Shaping a nanobody interface against a Bacillaceae transglycosylase

The chemical problem at this site on a Bacillaceae transglycosylase is that its greasy surfaces are interspersed with charges. The strands offer methionine, valine, isoleucine and aromatic rings, while the helices set their nonpolar residues among arginines, lysines and acids. A binder has to cover the nonpolar parts without cutting charged groups off from water or a partner. Every structure and binding outcome here is a computer prediction, not a measurement.

Target sequence: MKVICDECKKEFEIDLQTEIAKDNIEKNFFVCPNCDKEYIAFCTNQSVRKNQASIRMLYRDLRVAKTKKQNDKIKSKIKELEIVIKNEMDNLKGLIITSTD

Starting nanobody (VHH, 124 residues): DVQLVESGGGLVQPGGSLRLSCAASGFTISKYSMGWFRQAPGKEREFIGAIFGRTGLIYYAVSEKGRFTISRDNSKNTLYLQMNSLRPEDTAVYYCAAVPWWLGFGLGEDWIYWGQGTLVTVSS

Co-folded model of the target and the binder:
Amino acid sequence: MKVICDECKKEFEIDLQTEIAKDNIEKNFFVCPNCDKEYIAFCTNQSVRKNQASIRMLYRDLRVAKTKKQNDKIKSKIKELEIVIKNEMDNLKGLIITSTD
Amino acid sequence: DVQLVESGGGLVQPGGSLRLSCAASGFTISKYSMGWFRQAPGKEREFIGAIFGRTGLIYYAVSEKGRFTISRDNSKNTLYLQMNSLRPEDTAVYYCAAVPWWLGFGLGEDWIYWGQGTLVTVSS
Repeated sequence: MKVICDECKKEFEIDLQTEIAKDNIEKNFFVCPNCDKEYIAFCTNQSVRKNQASIRMLYRDLRVAKTKKQNDKIKSKIKELEIVIKNEMDNLKGLIITSTD
Repeated sequence: DVQLVESGGGLVQPGGSLRLSCAASGFTISKYSMGWFRQAPGKEREFIGAIFGRTGLIYYAVSEKGRFTISRDNSKNTLYLQMNSLRPEDTAVYYCAAVPWWLGFGLGEDWIYWGQGTLVTVSS
């Protein structure tokens, strides 16, 4: 994948890197080789990754649901799990991404 | 409640241009990675490029040759694909896709929402 850096305006090929940060947070990022700007793609931990796998199965089930009752039940489970995932990822983002405001 | 609707497909001559639109409802596109895909008959679905939801950074498949440009209009909640110098090999159904930043980042097969597609035919 290739991108134009929004800081220096030069094109570069994305080289996605993974680093274990504090508290076993998996940081996935890439760097513009021209101006050294860091782009954090996502941060996860084991709990987040497990829950993301679970919700993806629910989205699969939703796509093949045949009744409104099945559909509504799956949507309710998705909504509950999205709240859990979003809250945890907001916390991880705060720990890694936004340190100086 | 999330819906993606592609439009702007049609018949175009080789060398021509076309702009596809993907109107999103049920979410704010600036919080999502949004991407374009295409699928020609009998072929696997091919990634074209995407906007990364957190930064608005636009990225393309390495095989993309600079003929396509992705943009978005947050005020219209719409993603665009500008296609130039079209060739018969670009004939396909074009799909937009989305994933919220908390479920994936569009760097793989993690896309959650899909449009129904719009047909582009490039014919001499």

Numbering runs sequentially along each chain and follows no antibody scheme. Each candidate is built on the incumbent, the best design so far, and compared with it.

1. The swaps are L to V at position 57 and D to Y at position 110. Binder L57, in CDR2, rests on target V3, F30 and Y39, and the backbone of CDR3 residue D110 hydrogen-bonds to target R56. The candidate underperforms in silico, so the starting design stays. No reliable pose emerges. Valine may fall short of the nonpolar patch, but its effect cannot be separated from the tyrosine's.

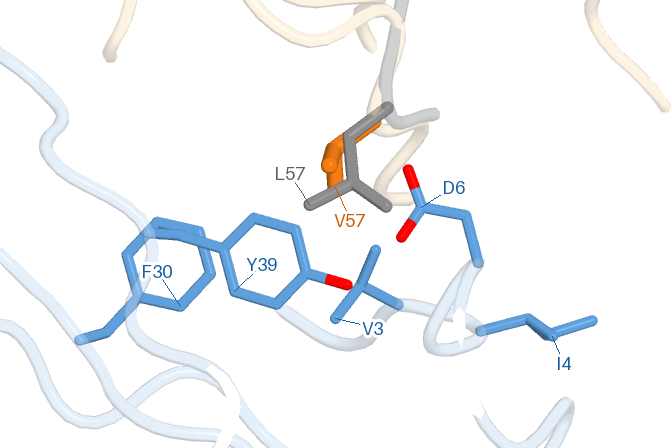
L to V at position 57, overlaid on the earlier pose, with the old side chain gray, the new one orange and target V3, I4, D6, F30 and Y39 blue. Dashes in these pictures mark polar contacts in a single prediction; the text follows the consensus of the predictions, so the two can differ.

2. This candidate carries L to E at position 103 and W to E at position 111, both in CDR3. Binder L103 contacts target I55, Y59 and I85 and bonds to target R56 through its backbone, while binder W111 has no consistent partner. The result is far inferior by the score and is discarded. The complex cannot be placed with confidence. Burying a carboxylate among nonpolar groups is probably costly, and losing the tryptophan may also unsettle the loop.

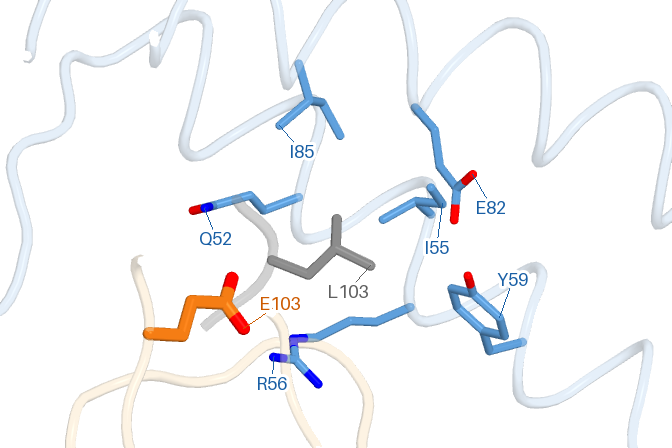
L to E at position 103, overlaid on the earlier pose near target I55, R56, Y59 and I85.

3. A single CDR3 swap, W to Y at position 102, replaces a residue that lies against target I85 and K86 and makes a backbone hydrogen bond to target Q52. It outperforms the start in silico and becomes the incumbent. Tyrosine keeps those contacts, adds packing with target I55 and E82, and hydrogen-bonds to that glutamate. Elsewhere, binder L103 gains packing with target R56, and binder L107 leaves target L16. The likely advantage is a ring that covers the helical surface while its hydroxyl reaches the acid.

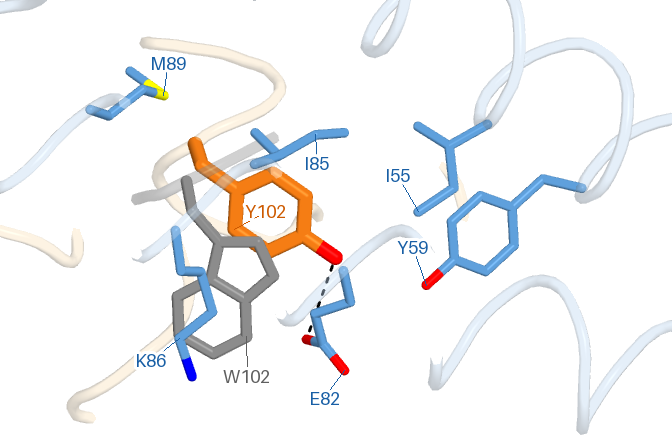
W to Y at position 102, with target I55, E82, I85 and K86.

4. Here R to G at position 54 accompanies I to V at position 112. In the incumbent, CDR2 residue R54 forms a salt bridge with target D90 but sits near the like charge of target K93, and CDR3 residue I112 leans on target Y59. By the score the pair is far inferior, and it is dropped. Glycine makes no steady contact, valine still reaches target Y59, and binder Y102 loses target I55. Other contacts appear, including a hydrogen bond from binder Y113 to target Y59, so the contacts do not readily explain so large a fall.

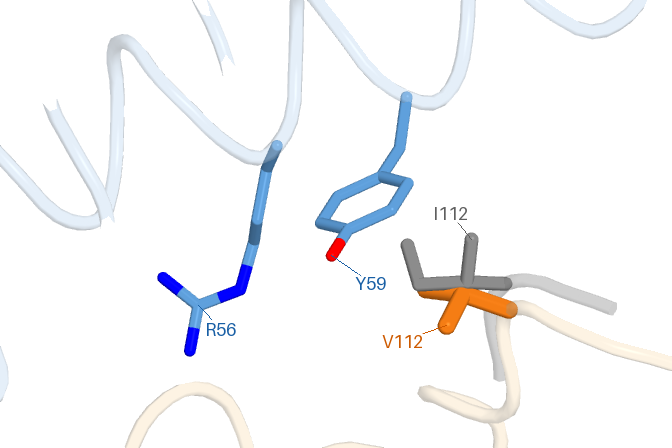
I to V at position 112, with target R56 and Y59.

5. Y to R at position 59 is combined with I to V at position 112. The binder's own Y59, in CDR2, covers target M1 and I14, while binder I112 touches the target's Y59. The incumbent holds, as the candidate underperforms in silico. Arginine retains only target M1, and valine keeps its packing and adds a backbone bond to target R63. Binder F47 and L107 both leave target M1, and the backbone pairing of binder Y60 with target K2 disappears. Trading a ring for a charge plausibly loosens the strand side, though neither swap is isolated.

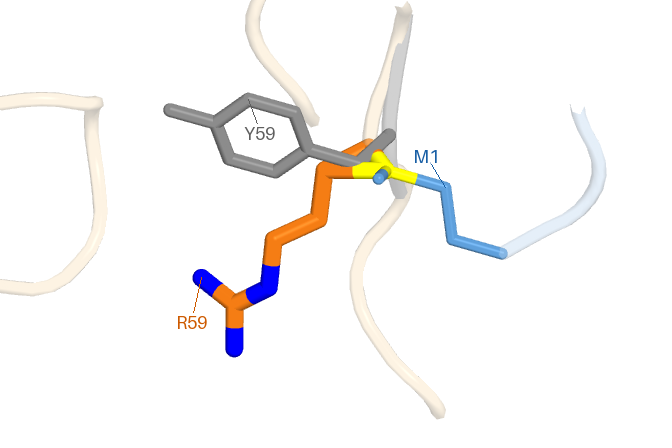
Y to R at position 59 beside target M1, with the old binder overlaid on the new pose.

6. The changes are L to W at position 57 and W to Y at position 101. The leucine sits on target V3, F30 and Y39, and the CDR3 tryptophan on target K86 and M89. This combination is inferior by the score and is not kept. Binder W57 adds target I14, but binder Y59 loses that same residue, and the backbone pairing with target K2 breaks. Binder Y101 gives up target M89 and hydrogen-bonds to target D90. The bulky indole may displace its neighbours, or the new polar bond may not repay the lost packing.

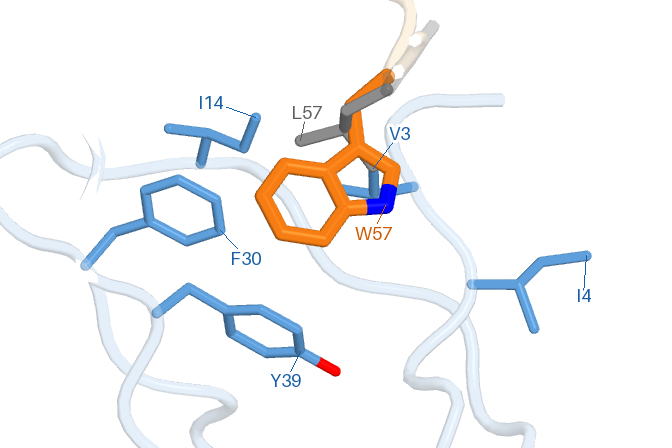
L to W at position 57, with target V3, I14, F30 and Y39.

7. F to Y at position 52 comes with L to I at position 103. Binder F52, in CDR2, only grazes target A41, whereas binder L103 nestles among target Q52, I55, R56 and Y59. In silico the candidate underperforms, leaving the incumbent in place. Tyrosine finds target F42, but isoleucine lacks both the contact with target Q52 and the backbone bond to target R56. Branching next to the backbone may suit this spot poorly, although the tyrosine could also contribute.

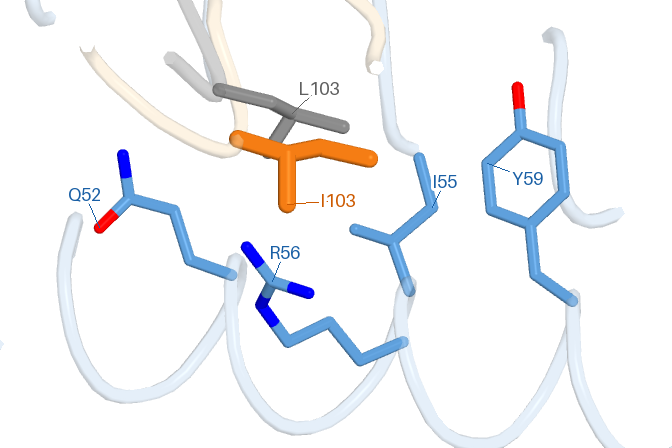
L to I at position 103, with target Q52, I55, R56 and Y59.

8. This candidate has Y to V at position 102 and D to E at position 110. The tyrosine spans target I55, E82, I85 and K86, and the aspartate's backbone bonds to target R56. It underperforms heavily in silico and is set aside. There is no dependable pose to inspect, but valine has neither the ring nor the hydroxyl that engaged target E82, making it a reasonable suspect.

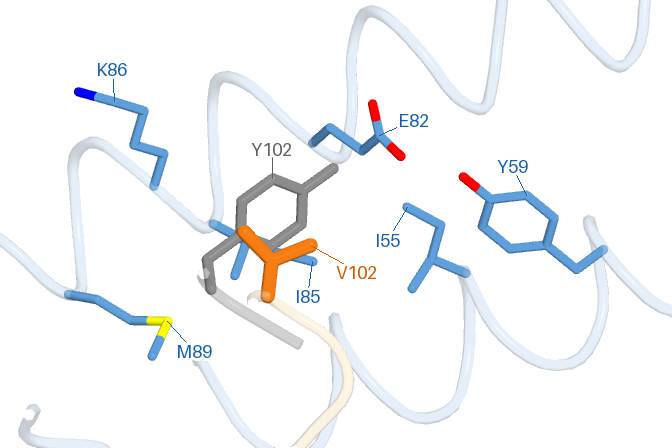
Y to V at position 102, with target I55, E82, I85 and K86.

9. P to Y at position 100 is tried alone, at a CDR3 residue that just brushes target Y59. The swap is far inferior by the score, so proline stays. The prediction settles on no convincing complex. Since proline offers so little direct contact, it probably helps shape the loop, or else occupies a space too tight for tyrosine.

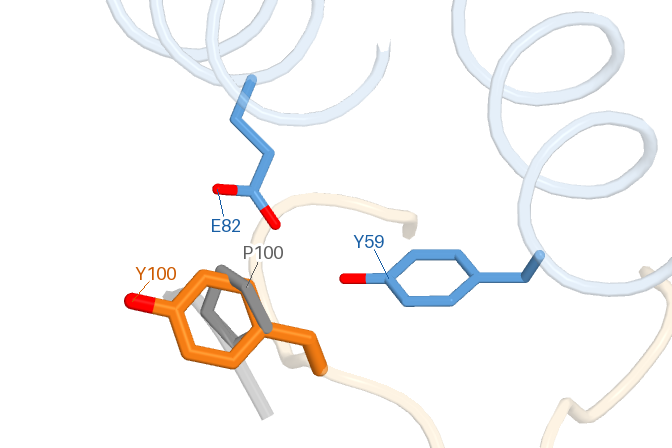
P to Y at position 100, with target Y59 and E82.

10. Next door, V to Y at position 99 replaces a CDR3 residue that hardly reaches target R56. The candidate is about level by the score, and the incumbent is retained. Tyrosine hydrogen-bonds to that arginine, and binder F52, T55 and Y113 gain contacts. However, binder D1 loses its salt bridge to target K75, and binder F47 and Y59 lose packing on the strand side. The gains and losses appear to cancel.

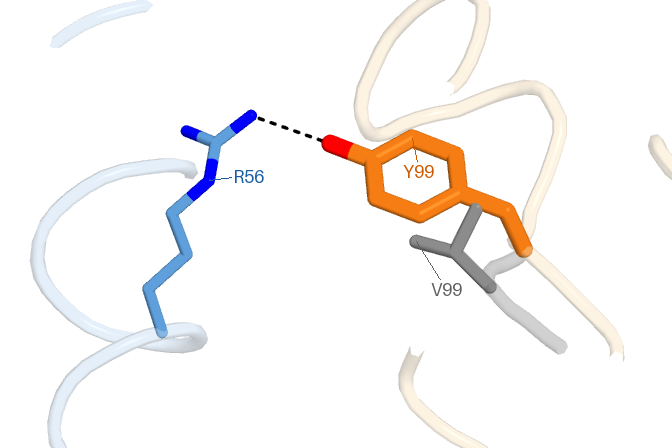
V to Y at position 99, with target R56.

11. Two CDR3 leucines turn aromatic: L to Y at position 103 and L to F at position 107. The first contacts target Q52, I55, R56 and Y59, and the second target M1. The score puts this candidate far below the incumbent, and neither swap survives. No trustworthy pose results. One or both rings may be too large for spaces that accommodate leucine.

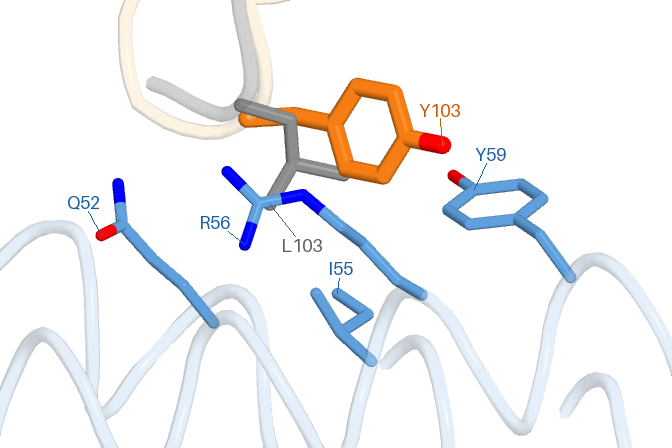
L to Y at position 103, with target Q52, I55, R56 and Y59.

12. The swaps are Y to D at position 102 and I to G at position 112. The tyrosine covers the helical patch and bonds to target E82, while the isoleucine rests on target Y59. The candidate underperforms by a wide margin in silico and is rejected. Its placement is uncertain. Aspartate would presumably repel target E82, and glycine leaves no side chain to meet target Y59.

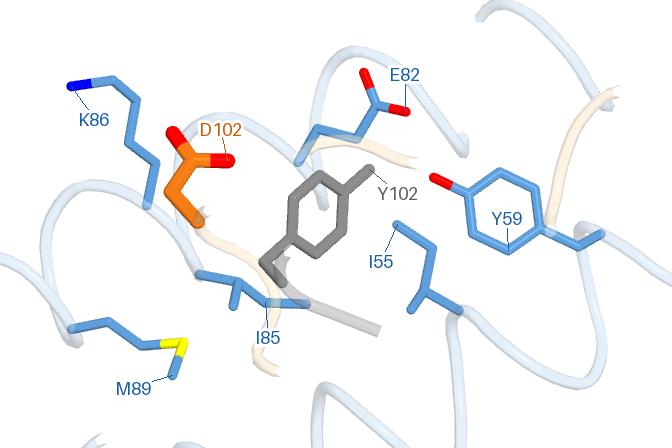
Y to D at position 102, with target I55, E82, I85 and K86.

13. G to T at position 104 is paired with F to Y at position 105, both in CDR3. The glycine skims target R56, and the phenylalanine lies on target F30, A41 and F42. Far inferior by the score, the pair goes no further. The binder shifts, with threonine grazing target F42 and tyrosine moving to target Q52 and R56, hydrogen-bonding to the glutamine. The backbone pairing with target K2 is lost. Either threonine's branching or the ring's new hydroxyl may steer the loop off the nonpolar patch.

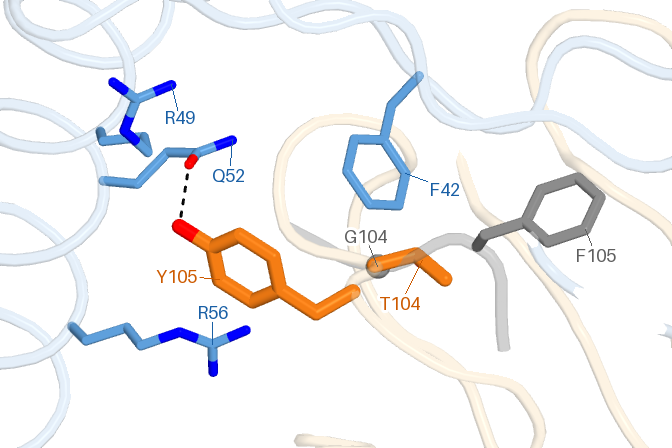
G to T at position 104 and F to Y at position 105 near target F42, R49, Q52 and R56, with the old binder overlaid on the new pose.

14. In CDR2, F to S at position 52 joins R to G at position 54. The phenylalanine has only a glancing contact with target A41, and the arginine pairs with target D90 close to target K93. This candidate is superior by the score, and both swaps enter the incumbent. Neither new residue touches the target steadily. Binder L107 regains target L16, and binder L57 loses target F30. Relief of crowding or charge repulsion is plausible, but the contacts do not settle it. Glycine was also in candidate 4, so its value may depend on the accompanying swap, or the valine may have caused that earlier fall.

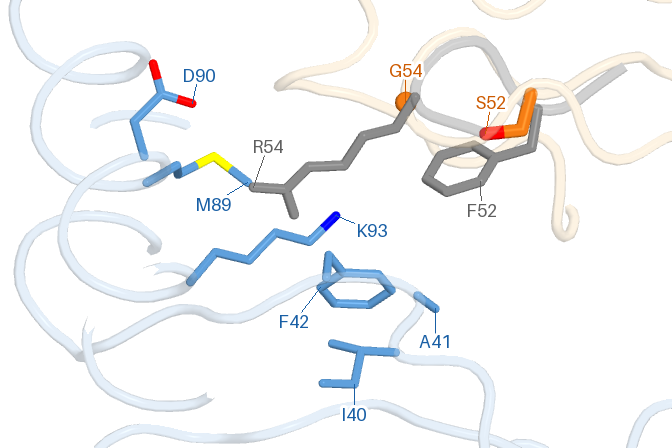
F to S at position 52 and R to G at position 54, with target A41, F42, D90 and K93.

15. T to R at position 55 is tested with Y to E at position 102. The CDR2 threonine lightly touches target I40, and the tyrosine bonds to target E82 amid target I55, I85 and K86. In silico the candidate underperforms badly, and the incumbent stands. No clear binding mode emerges. As with aspartate, an acid facing target E82 is a likely liability, though the arginine may add to it.

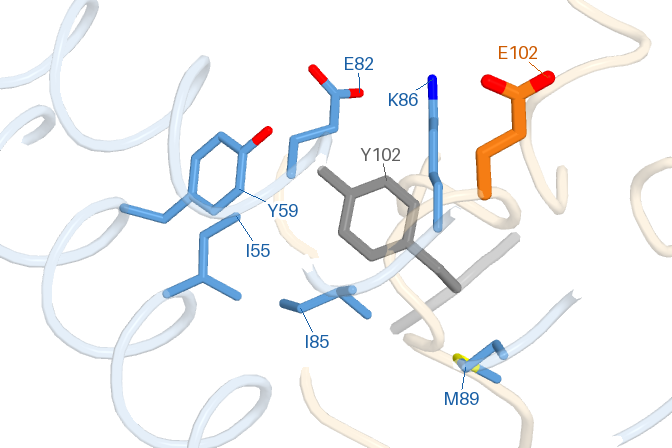
Y to E at position 102, overlaid on the earlier pose near target I55, E82, I85 and K86.

16. This candidate makes F to P at position 105 and L to S at position 107. The phenylalanine now contacts target A41 and F42, and the leucine target M1 and L16. It is far inferior by the score and is not carried forward. In a shifted pose, proline meets target L16, I40 and F42, while the new serine has no stable partner. Binder S52 and T55 bond to the backbone of target Y39, but binder Y59 leaves target M1 and binder Y60 leaves target K2. Removing nonpolar bulk probably lets the binder slide.

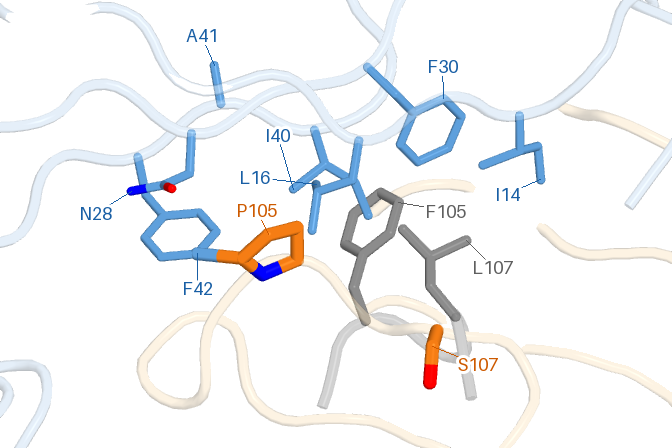
F to P at position 105 and L to S at position 107, with target L16, I40, A41 and F42.

17. I to Y at position 58 is combined with G to P at position 104. The CDR2 isoleucine scarcely touches target K2 and V3, and the glycine grazes target R56. The pair outperforms the incumbent in silico and replaces it. Binder Y58 pairs backbone to backbone with target I4, binder L57 gains target D6 and F30, and binder Y60 gains target I4. Proline rests on target F42 and makes a backbone bond to target R56. Binder L103 loses its own bond to that arginine and its contact with target Y59, and binder F105 leaves target F42. Longer strand pairing and a stiffer loop could both help, but neither swap is tested alone.

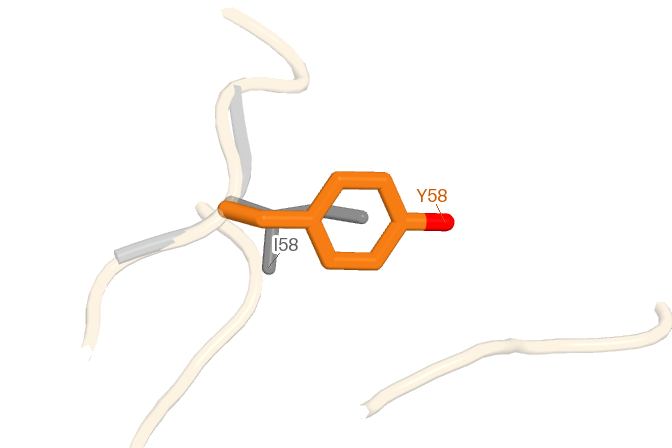
I to Y at position 58, with no target residue near enough to be drawn.

Candidate 17 is the best overall and is far superior to the start by the score. It carries F to S at position 52, R to G at position 54, I to Y at position 58, W to Y at position 102 and G to P at position 104, and its interface is predicted with confidence.

Final sequence: DVQLVESGGGLVQPGGSLRLSCAASGFTISKYSMGWFRQAPGKEREFIGAISGGTGLYYYAVSEKGRFTISRDNSKNTLYLQMNSLRPEDTAVYYCAAVPWYLPFGLGEDWIYWGQGTLVTVSS

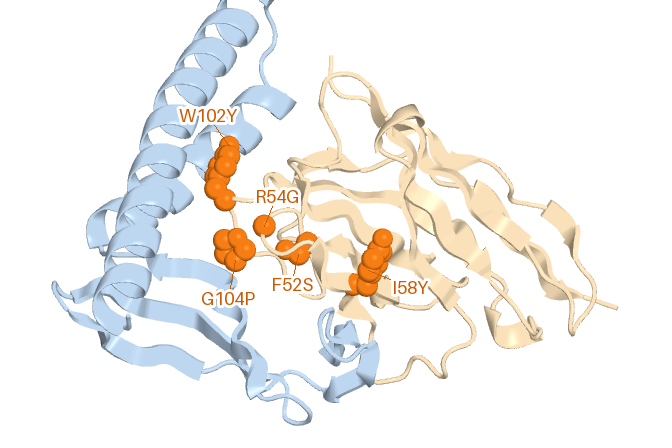
The final complex, with the target pale blue, the binder pale orange and the side chains that differ from the start as orange spheres.

The predictions favor a binder that holds the strands and helices together. On the strand side, that means backbone pairing from binder positions 58 and 60 to target I4 and K2, flanked by leucine at binder position 57 and tyrosine at 59, with binder F105 and L107 covering target M1. The small residues at binder positions 52 and 54 are favored as a pair, even at the cost of a salt bridge.

On the helical side, the clearest predicted preference is tyrosine at binder position 102, which combines nonpolar packing with a hydrogen bond to target E82. Around it, the favored loop has P100, W101, L103 and P104, with binder I112 and Y113 against target Y59 and backbone groups meeting target R56. The predictions disfavor tyrosine at binder position 100 and, on the less direct evidence of paired swaps, acids at 102 or 103, valine at 102, a ring or beta branch at 103, and smaller residues at 112. They also give little reward for a new hydrogen bond when existing packing or strand pairing is lost along the way.